# Shaping a minibinder for the leucine-responsive regulatory protein

The target is the bacterial leucine-responsive regulatory protein: MNIDKTDRLLLKLLAQDARLSIKSLSEKVGLSAPATAERVRRLEENEIIEGFSIAINLDALGYPLMAIVRVKPLAGQLNYVQKLIQQMPECSECDKVTGEDCFVMRLQVRSMQHLDEILDPIADYAQCNTSLVKTTPVKRRLPPI

The starting binder has 71 residues: SQFEEEAQEVMLSFDNLVLSQDDLRELMKILRIAFEKTKGKSREEREKIFSDVISKFLKDGAKDALNLVLN

Predicted complex (target, then binder):
Amino acid sequence: MNIDKTDRLLLKLLAQDARLSIKSLSEKVGLSAPATAERVRRLEENEIIEGFSIAINLDALGYPLMAIVRVKPLAGQLNYVQKLIQQMPECSECDKVTGEDCFVMRLQVRSMQHLDEILDPIADYAQCNTSLVKTTPVKRRLPPI
Amino acid sequence: SQFEEEAQEVMLSFDNLVLSQDDLRELMKILRIAFEKTKGKSREEREKIFSDVISKFLKDGAKDALNLVLN
């Protein structure tokens, strides 16, 4: 699939406000509503748009604390530790990375006690080092396209 | 809880706070002792004590931080 300048503008607009109607999008990109709808559908069909979701204020839902936890599995435990992380609902994302630590987890938790409780199951199988997130100077956003 | 809220607030003020799980557990134990010994103090006074305890823990370790709280 070829992604042209109009497709990139649609992606930028939707990344900023996914609730924009096809009518609003068509006016902004200078196309008919049917042509705009076809382009958006094509972007979805080709998995350029992977989906739509919402941003949630988790502090308001009782999850005020975010931690970044580096996890180094003990010898022979890598796959088991990965499985435990996959089953941890408080883990909002986890990357398997190069270097000495195999996993970098982002956790959203209710308290320091809650953080300790959810890390406890992996503590026998991995070394964990925790940093608390003070602020998020840059939230996830679209790179230049 | 009030303890957890106050401890978290002070911990978040530290730029260099990176802890193993054992150190995290030990620090929280020491901070709880400090909280219990300072229940009659204002929140502002207790936050200063927590800051001193955390600083001592990071610089000199758990034993020295505990001694700070007990003395």

The target site combines helix, strand and loop. Its Met112 and Leu132 offer nonpolar surface, its Asp116, Asp120 and Lys134 offer charges, and its Thr130 offers a backbone hydrogen bond. All structures and binding effects here are computed estimates that only experiments could confirm.

Each variant modifies the template, the best design so far. Changed residues always belong to the binder, and the partners they touch belong to the target.

## 1. Positions 21 and 25

Gln21 hydrogen-bonds to Asp116 and touches Leu119, while Arg25 forms salt bridges with Asp116 and Asp120. What happens with leucine in place of Gln21 and tyrosine in place of Arg25?

Result: The pair is predicted to destabilize the complex, so the template stays. No reliable bound structure emerges, but removing both polar partners of the acidic patch is a plausible cost.

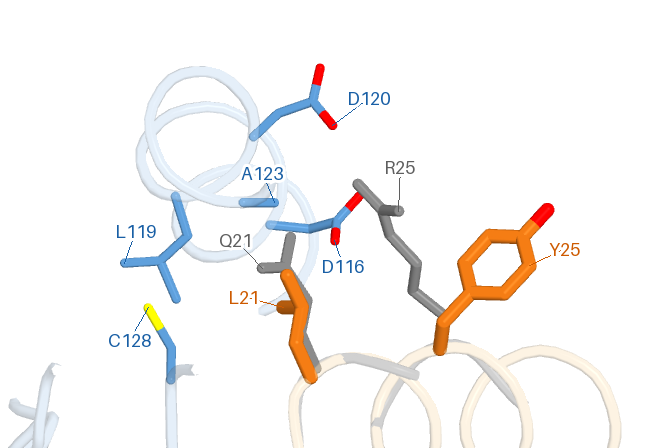
Leucine in place of Gln21 and tyrosine in place of Arg25, overlaid on the template's pose near Asp116, Leu119 and Asp120, with old side chains gray, new ones orange and target residues blue. Only one of the repeated predictions is pictured each time, with dashes for its possible hydrogen bonds; the description keeps to bonds found in a majority of the models.

## 2. Positions 4 and 19

Glu4 grazes Ser111 and Gln113, and the loop residue Leu19 bonds backbone to backbone with Thr130. How does the binder fare with histidine in place of Glu4 and threonine in place of Leu19?

Result: It is far less likely to bind, by the model, and is dropped. Its placement is uncertain. Threonine branches near the backbone and may disturb the loop, though neither change is isolated.

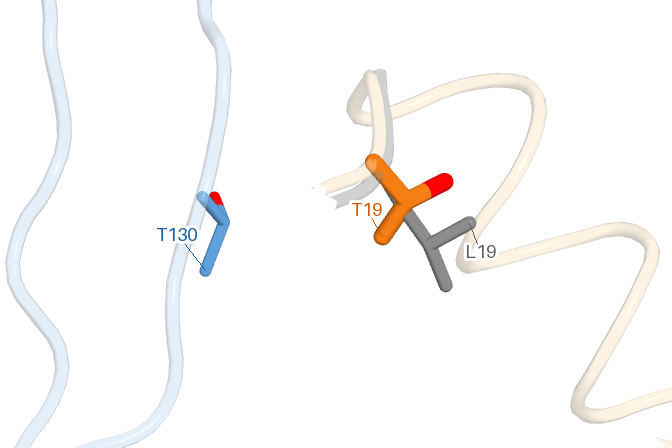
Threonine in place of Leu19, beside target Thr130.

## 3. Position 4

Glu4, in the first helix, only just reaches Ser111 and Gln113. What does the shorter aspartate in place of Glu4 do?

Result: The change is computed to be about neutral and is not kept. Asp4 rests against Ser111 while binder Gln8 loses its packing with Met112, perhaps an even trade.

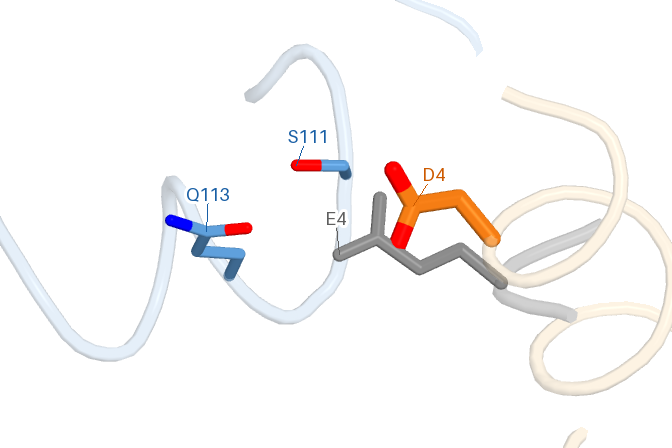
Aspartate in place of Glu4, near target Ser111 and Gln113.

## 4. Positions 4 and 18

Val18 skims Asn129, Thr130 and Ser131 from the loop, much as Glu4 skims Ser111 and Gln113. What follows from threonine in place of Glu4 and tyrosine in place of Val18?

Result: Predicted binding is essentially unchanged, and the template stays. Tyr18 lies against all three strand residues, Thr4 grazes Ser111, and binder Leu24 reaches Thr130. Added contact need not bring a gain.

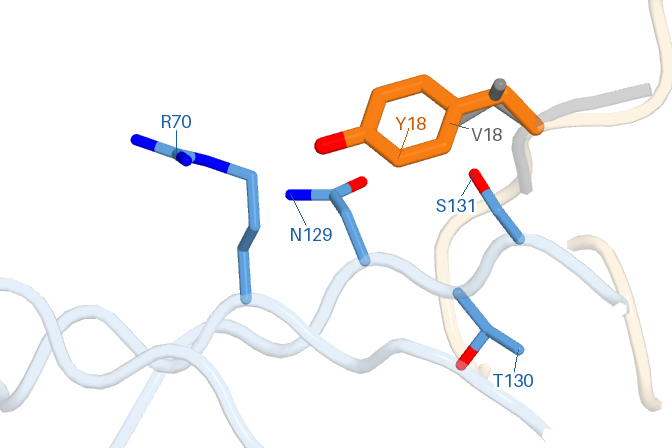
Tyrosine in place of Val18, with target Asn129, Thr130 and Ser131.

## 5. Positions 12 and 19

Leu12, in the first helix, sits against Leu132, and Leu19 makes the backbone bond to Thr130. What about histidine in place of Leu12 and serine in place of Leu19?

Result: This variant is computed to be strongly unfavorable and is discarded. It has no dependable pose. Making both leucines polar may weaken hydrophobic packing and loosen the loop.

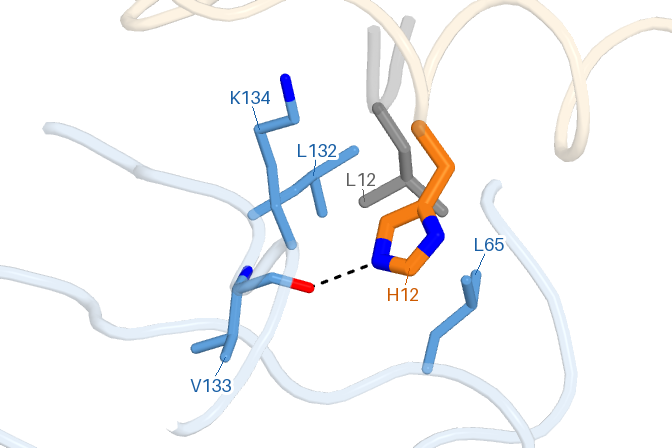
Histidine in place of Leu12, near target Leu65 and Leu132.

## 6. Position 24

Leu24, in the second helix, leans on Met112. How does methionine in place of Leu24 compare?

Result: It is predicted to stabilize the complex and enters the template. Met24 keeps Met112 and adds Leu115 and Asp116, probably because its longer, flexible chain reaches farther along the target helix.

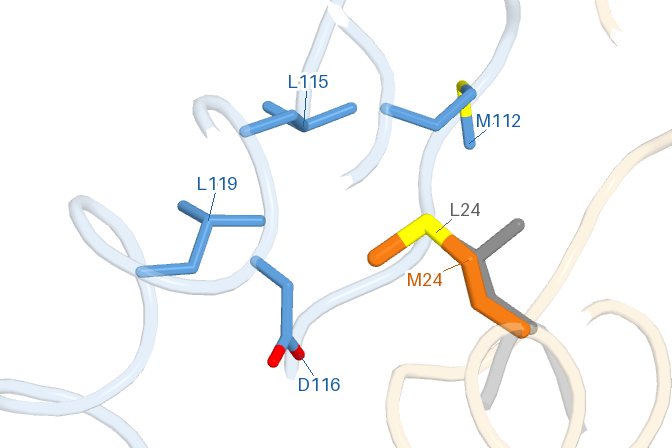
Methionine in place of Leu24, with target Met112, Leu115 and Asp116.

## 7. Positions 4 and 21

Glu4 still brushes Ser111 and Gln113. Gln21 touches Leu119 and hydrogen-bonds to the side chain and backbone of Asp116. What comes of aspartate in place of Glu4 and isoleucine in place of Gln21?

Result: The model finds this variant more likely to bind, and both changes carry forward. Ile21 packs against Leu119, Ala123 and Cys128, Asp4 meets Ser111, and binder Leu12 gains Leu65. Since Asp4 alone was about neutral earlier, covering this nonpolar patch is the likelier cause.

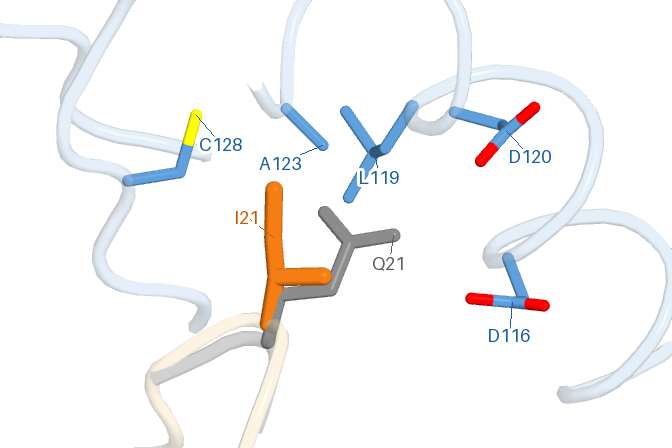
Isoleucine in place of Gln21, near target Asp116, Leu119, Ala123 and Cys128.

## 8. Position 8

Gln8, in the first helix, contacts Leu65, Ser111 and Met112 and hydrogen-bonds to the Met112 backbone. What is the effect of arginine in place of Gln8?

Result: A large destabilization is predicted, so Gln8 stays. Arg8 lies against Pro64 and Leu65 and lacks the backbone bond, which suggests it cannot fit where glutamine does.

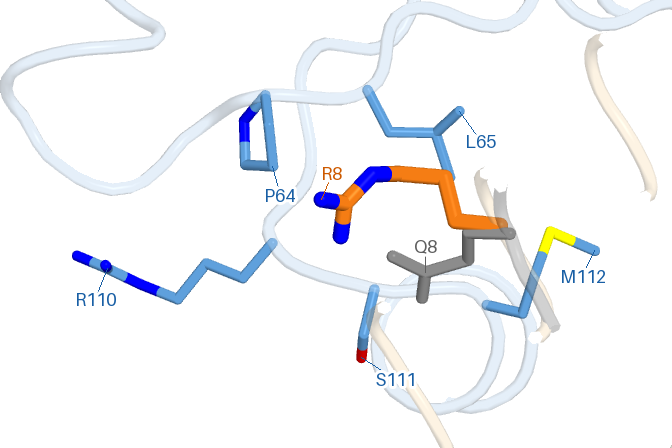
Arginine in place of Gln8, among target Pro64, Leu65, Ser111 and Met112.

## 9. Positions 12 and 21

Leu12 now touches Leu65 and Leu132, and Ile21 covers Leu119, Ala123 and Cys128. How do tryptophan in place of Leu12 and methionine in place of Ile21 fare?

Result: Together they are computed to be highly unfavorable, and neither is kept. The binder cannot be placed reliably. Tryptophan may be too bulky here, but methionine could also contribute.

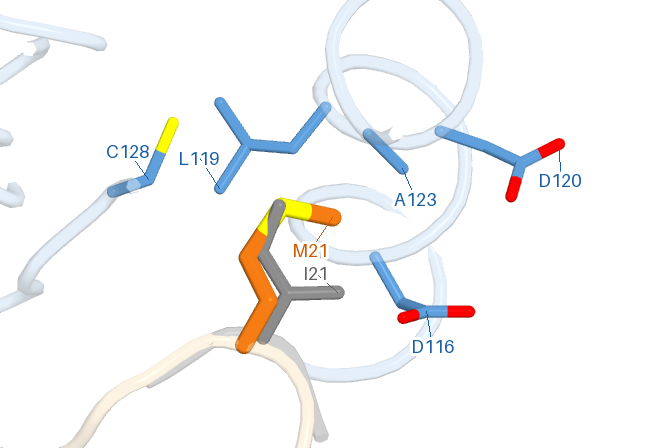
Methionine in place of Ile21, near target Leu119, Ala123 and Cys128.

## 10. Positions 21 and 56

Ile21 rests on Leu119, Ala123 and Cys128, whereas Lys56, in the third helix, has no lasting target contact. What happens with phenylalanine in place of Ile21 and glutamate in place of Lys56?

Result: The pair is computed to be favorable and joins the template. Phe21 spans Asp116, Leu119, Asp120 and Ala123, and its backbone hydrogen-bonds to that of Cys128. Binder Arg25 loses packing with Asp116 but keeps its salt bridges. Glu56 remains off the interface, so the broad ring probably explains the gain, although it is not tested alone.

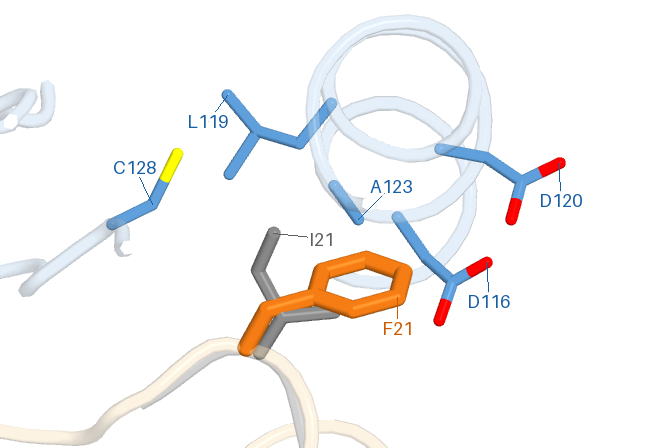
Phenylalanine in place of Ile21, with target Asp116, Leu119, Asp120, Ala123 and Cys128.

## 11. Positions 8 and 14

Gln8 contacts Ser111 and Met112, with its backbone bond to the latter, while Phe14 in the loop grazes Lys134. What do arginine in place of Gln8 and isoleucine in place of Phe14 bring?

Result: Binding becomes far less likely, by the model, and the template stands. Arg8 again shifts to Pro64 and Leu65, and Ile14 makes no stable contact. The lost hydrogen bond is probably part of the cost.

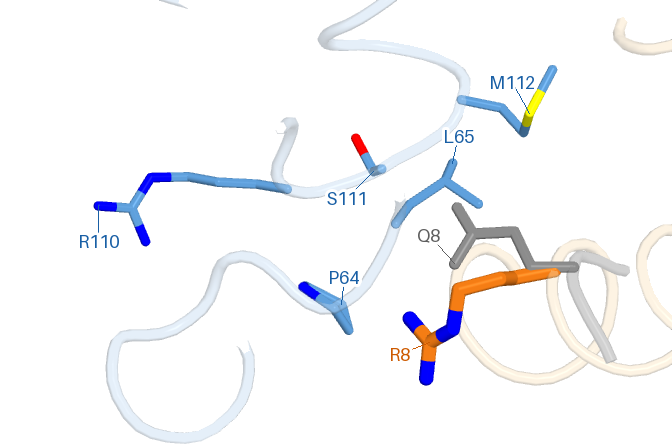
Arginine in place of Gln8, near target Pro64, Leu65 and Met112.

## 12. Positions 19 and 21

Leu19 bonds to the Thr130 backbone. Phe21 bonds to the Cys128 backbone and covers Leu119, Ala123 and the neighboring aspartates. What about methionine in place of Leu19 and lysine in place of Phe21?

Result: These changes are predicted to destabilize the complex greatly and are dropped. Both backbone bonds persist, and Lys21 even adds salt bridges to Asp116 and Asp120, so the contacts do not explain the loss. Partly burying a charge may cost more than those bridges return.

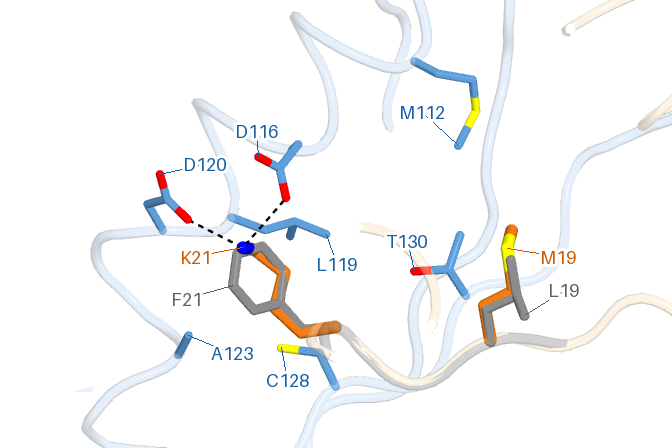
Lysine in place of Phe21 and methionine in place of Leu19, with target Asp116, Leu119, Asp120 and Thr130.

## 13. Positions 20 and 28

Ser20 in the loop lightly touches Cys128 and Asn129, and Met28 in the second helix presses on Met112. What follows from tyrosine in place of Ser20 and valine in place of Met28?

Result: The variant is computed to be unfavorable and is set aside. Tyr20 meets Gln127 and Asn129, and Val28 retains Met112, but binder Met24 trades Leu115 and Asp116 for Thr130. That rearrangement may loosen packing along the target helix.

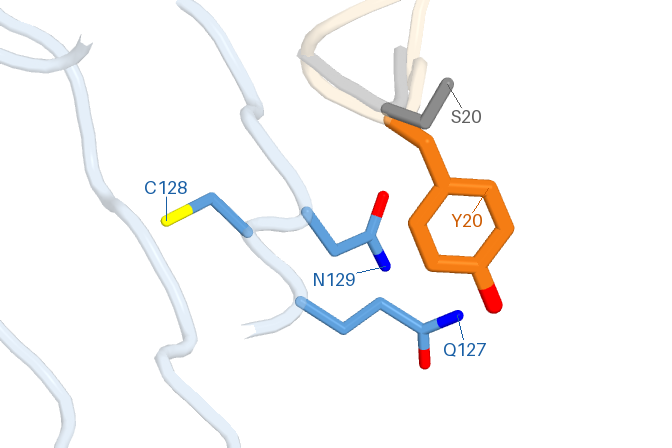
Tyrosine in place of Ser20, beside target Gln127, Cys128 and Asn129.

## 14. Position 8

Gln8 still touches Ser111 and bonds to the Met112 backbone. What does arginine in place of Gln8 do alone on this template?

Result: The variant is less likely to bind, by the model, and is not kept. Arg8 once more gives up Met112 for Pro64 and Leu65. The milder loss than in variant 11 suggests that replacing Phe14 added to the penalty there.

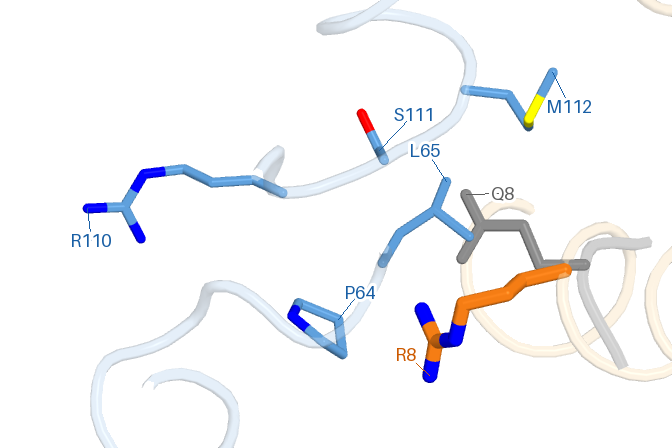
Arginine in place of Gln8, with target Pro64, Leu65, Ser111 and Met112.

## 15. Positions 19 and 25

Leu19 pairs with the Thr130 backbone, and Arg25 bridges Asp116 and Asp120. How does the complex respond to threonine in place of Leu19 and lysine in place of Arg25?

Result: It is predicted to be strongly destabilized, so the template remains. No trustworthy pose is available. Threonine may distort the loop, and lysine may span the aspartates less well than arginine.

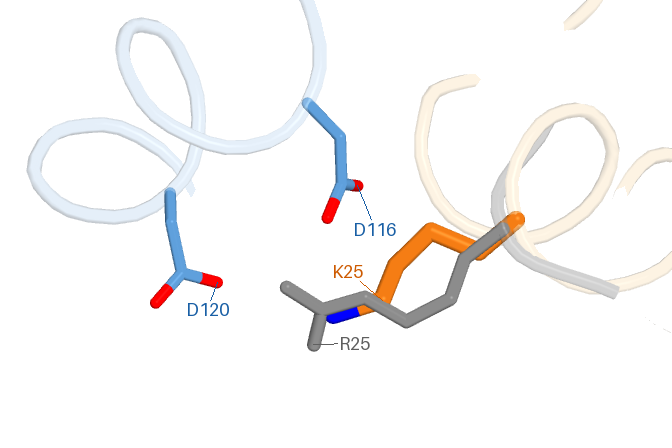
Lysine in place of Arg25, near target Asp116 and Asp120.

## 16. Positions 4 and 21

Asp4 now only brushes Ser111, while Phe21 covers the patch around Leu119 and Ala123. What comes of tyrosine in place of Asp4 and histidine in place of Phe21?

Result: The combination is computed to be very unfavorable and is discarded. Tyr4 meets Gln113, and His21 loses Asp116 but keeps the other contacts, including the Cys128 bond. A smaller, more polar ring may suit the patch poorly, though Tyr4 could share the blame.

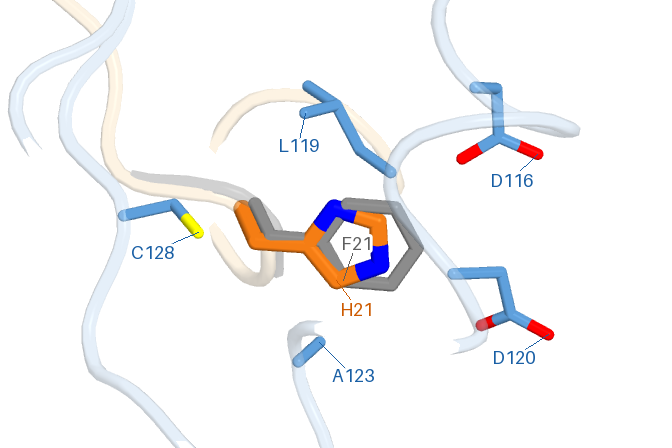
Histidine in place of Phe21, with target Asp116, Leu119, Asp120 and Ala123.

## What the predictions favor

The best design is variant 10: SQFDEEAQEVMLSFDNLVLSFDDMRELMKILRIAFEKTKGKSREEREKIFSDVISEFLKDGAKDALNLVLN

It carries Asp4, Phe21, Met24 and Glu56. By the model, it is far more likely to bind than the starting design, and its interface is confidently predicted.

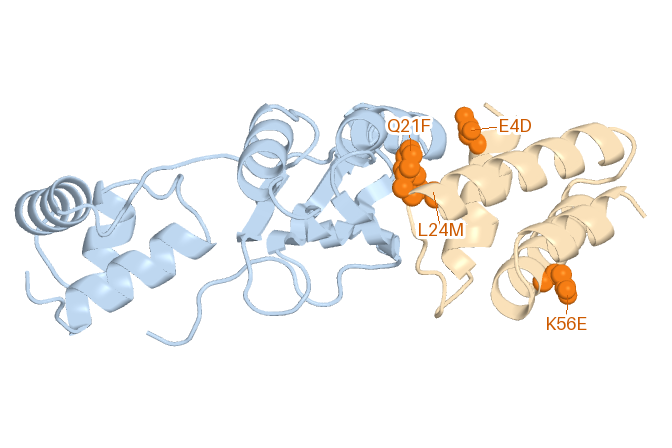
The whole final complex, with the target pale blue, the binder pale orange and side chains that differ from the start as orange spheres.

The predictions favor nonpolar coverage of the target helix: phenylalanine at binder position 21 over Leu119 and Ala123, and methionine at 24 reaching Met112 and Leu115. Binder Met11, Leu12 and Met28 extend this packing across target Met112, Leu132 and Leu65.

Around it, the favored design keeps its polar anchors. Binder Gln8 bonds to the Met112 backbone, Arg25 pairs with Asp116 and Asp120, and Asp15, never varied, pairs with Lys134. The backbones of binder residues 19 and 21 bond to the target strand.

The clearest thing to avoid is arginine at position 8. Paired changes also argue, less directly, against lysine or histidine at 21 and against replacing Leu12, Leu19, Arg25 or Met28. Extra contacts from loop tyrosines bring no predicted gain in the variants that carry them.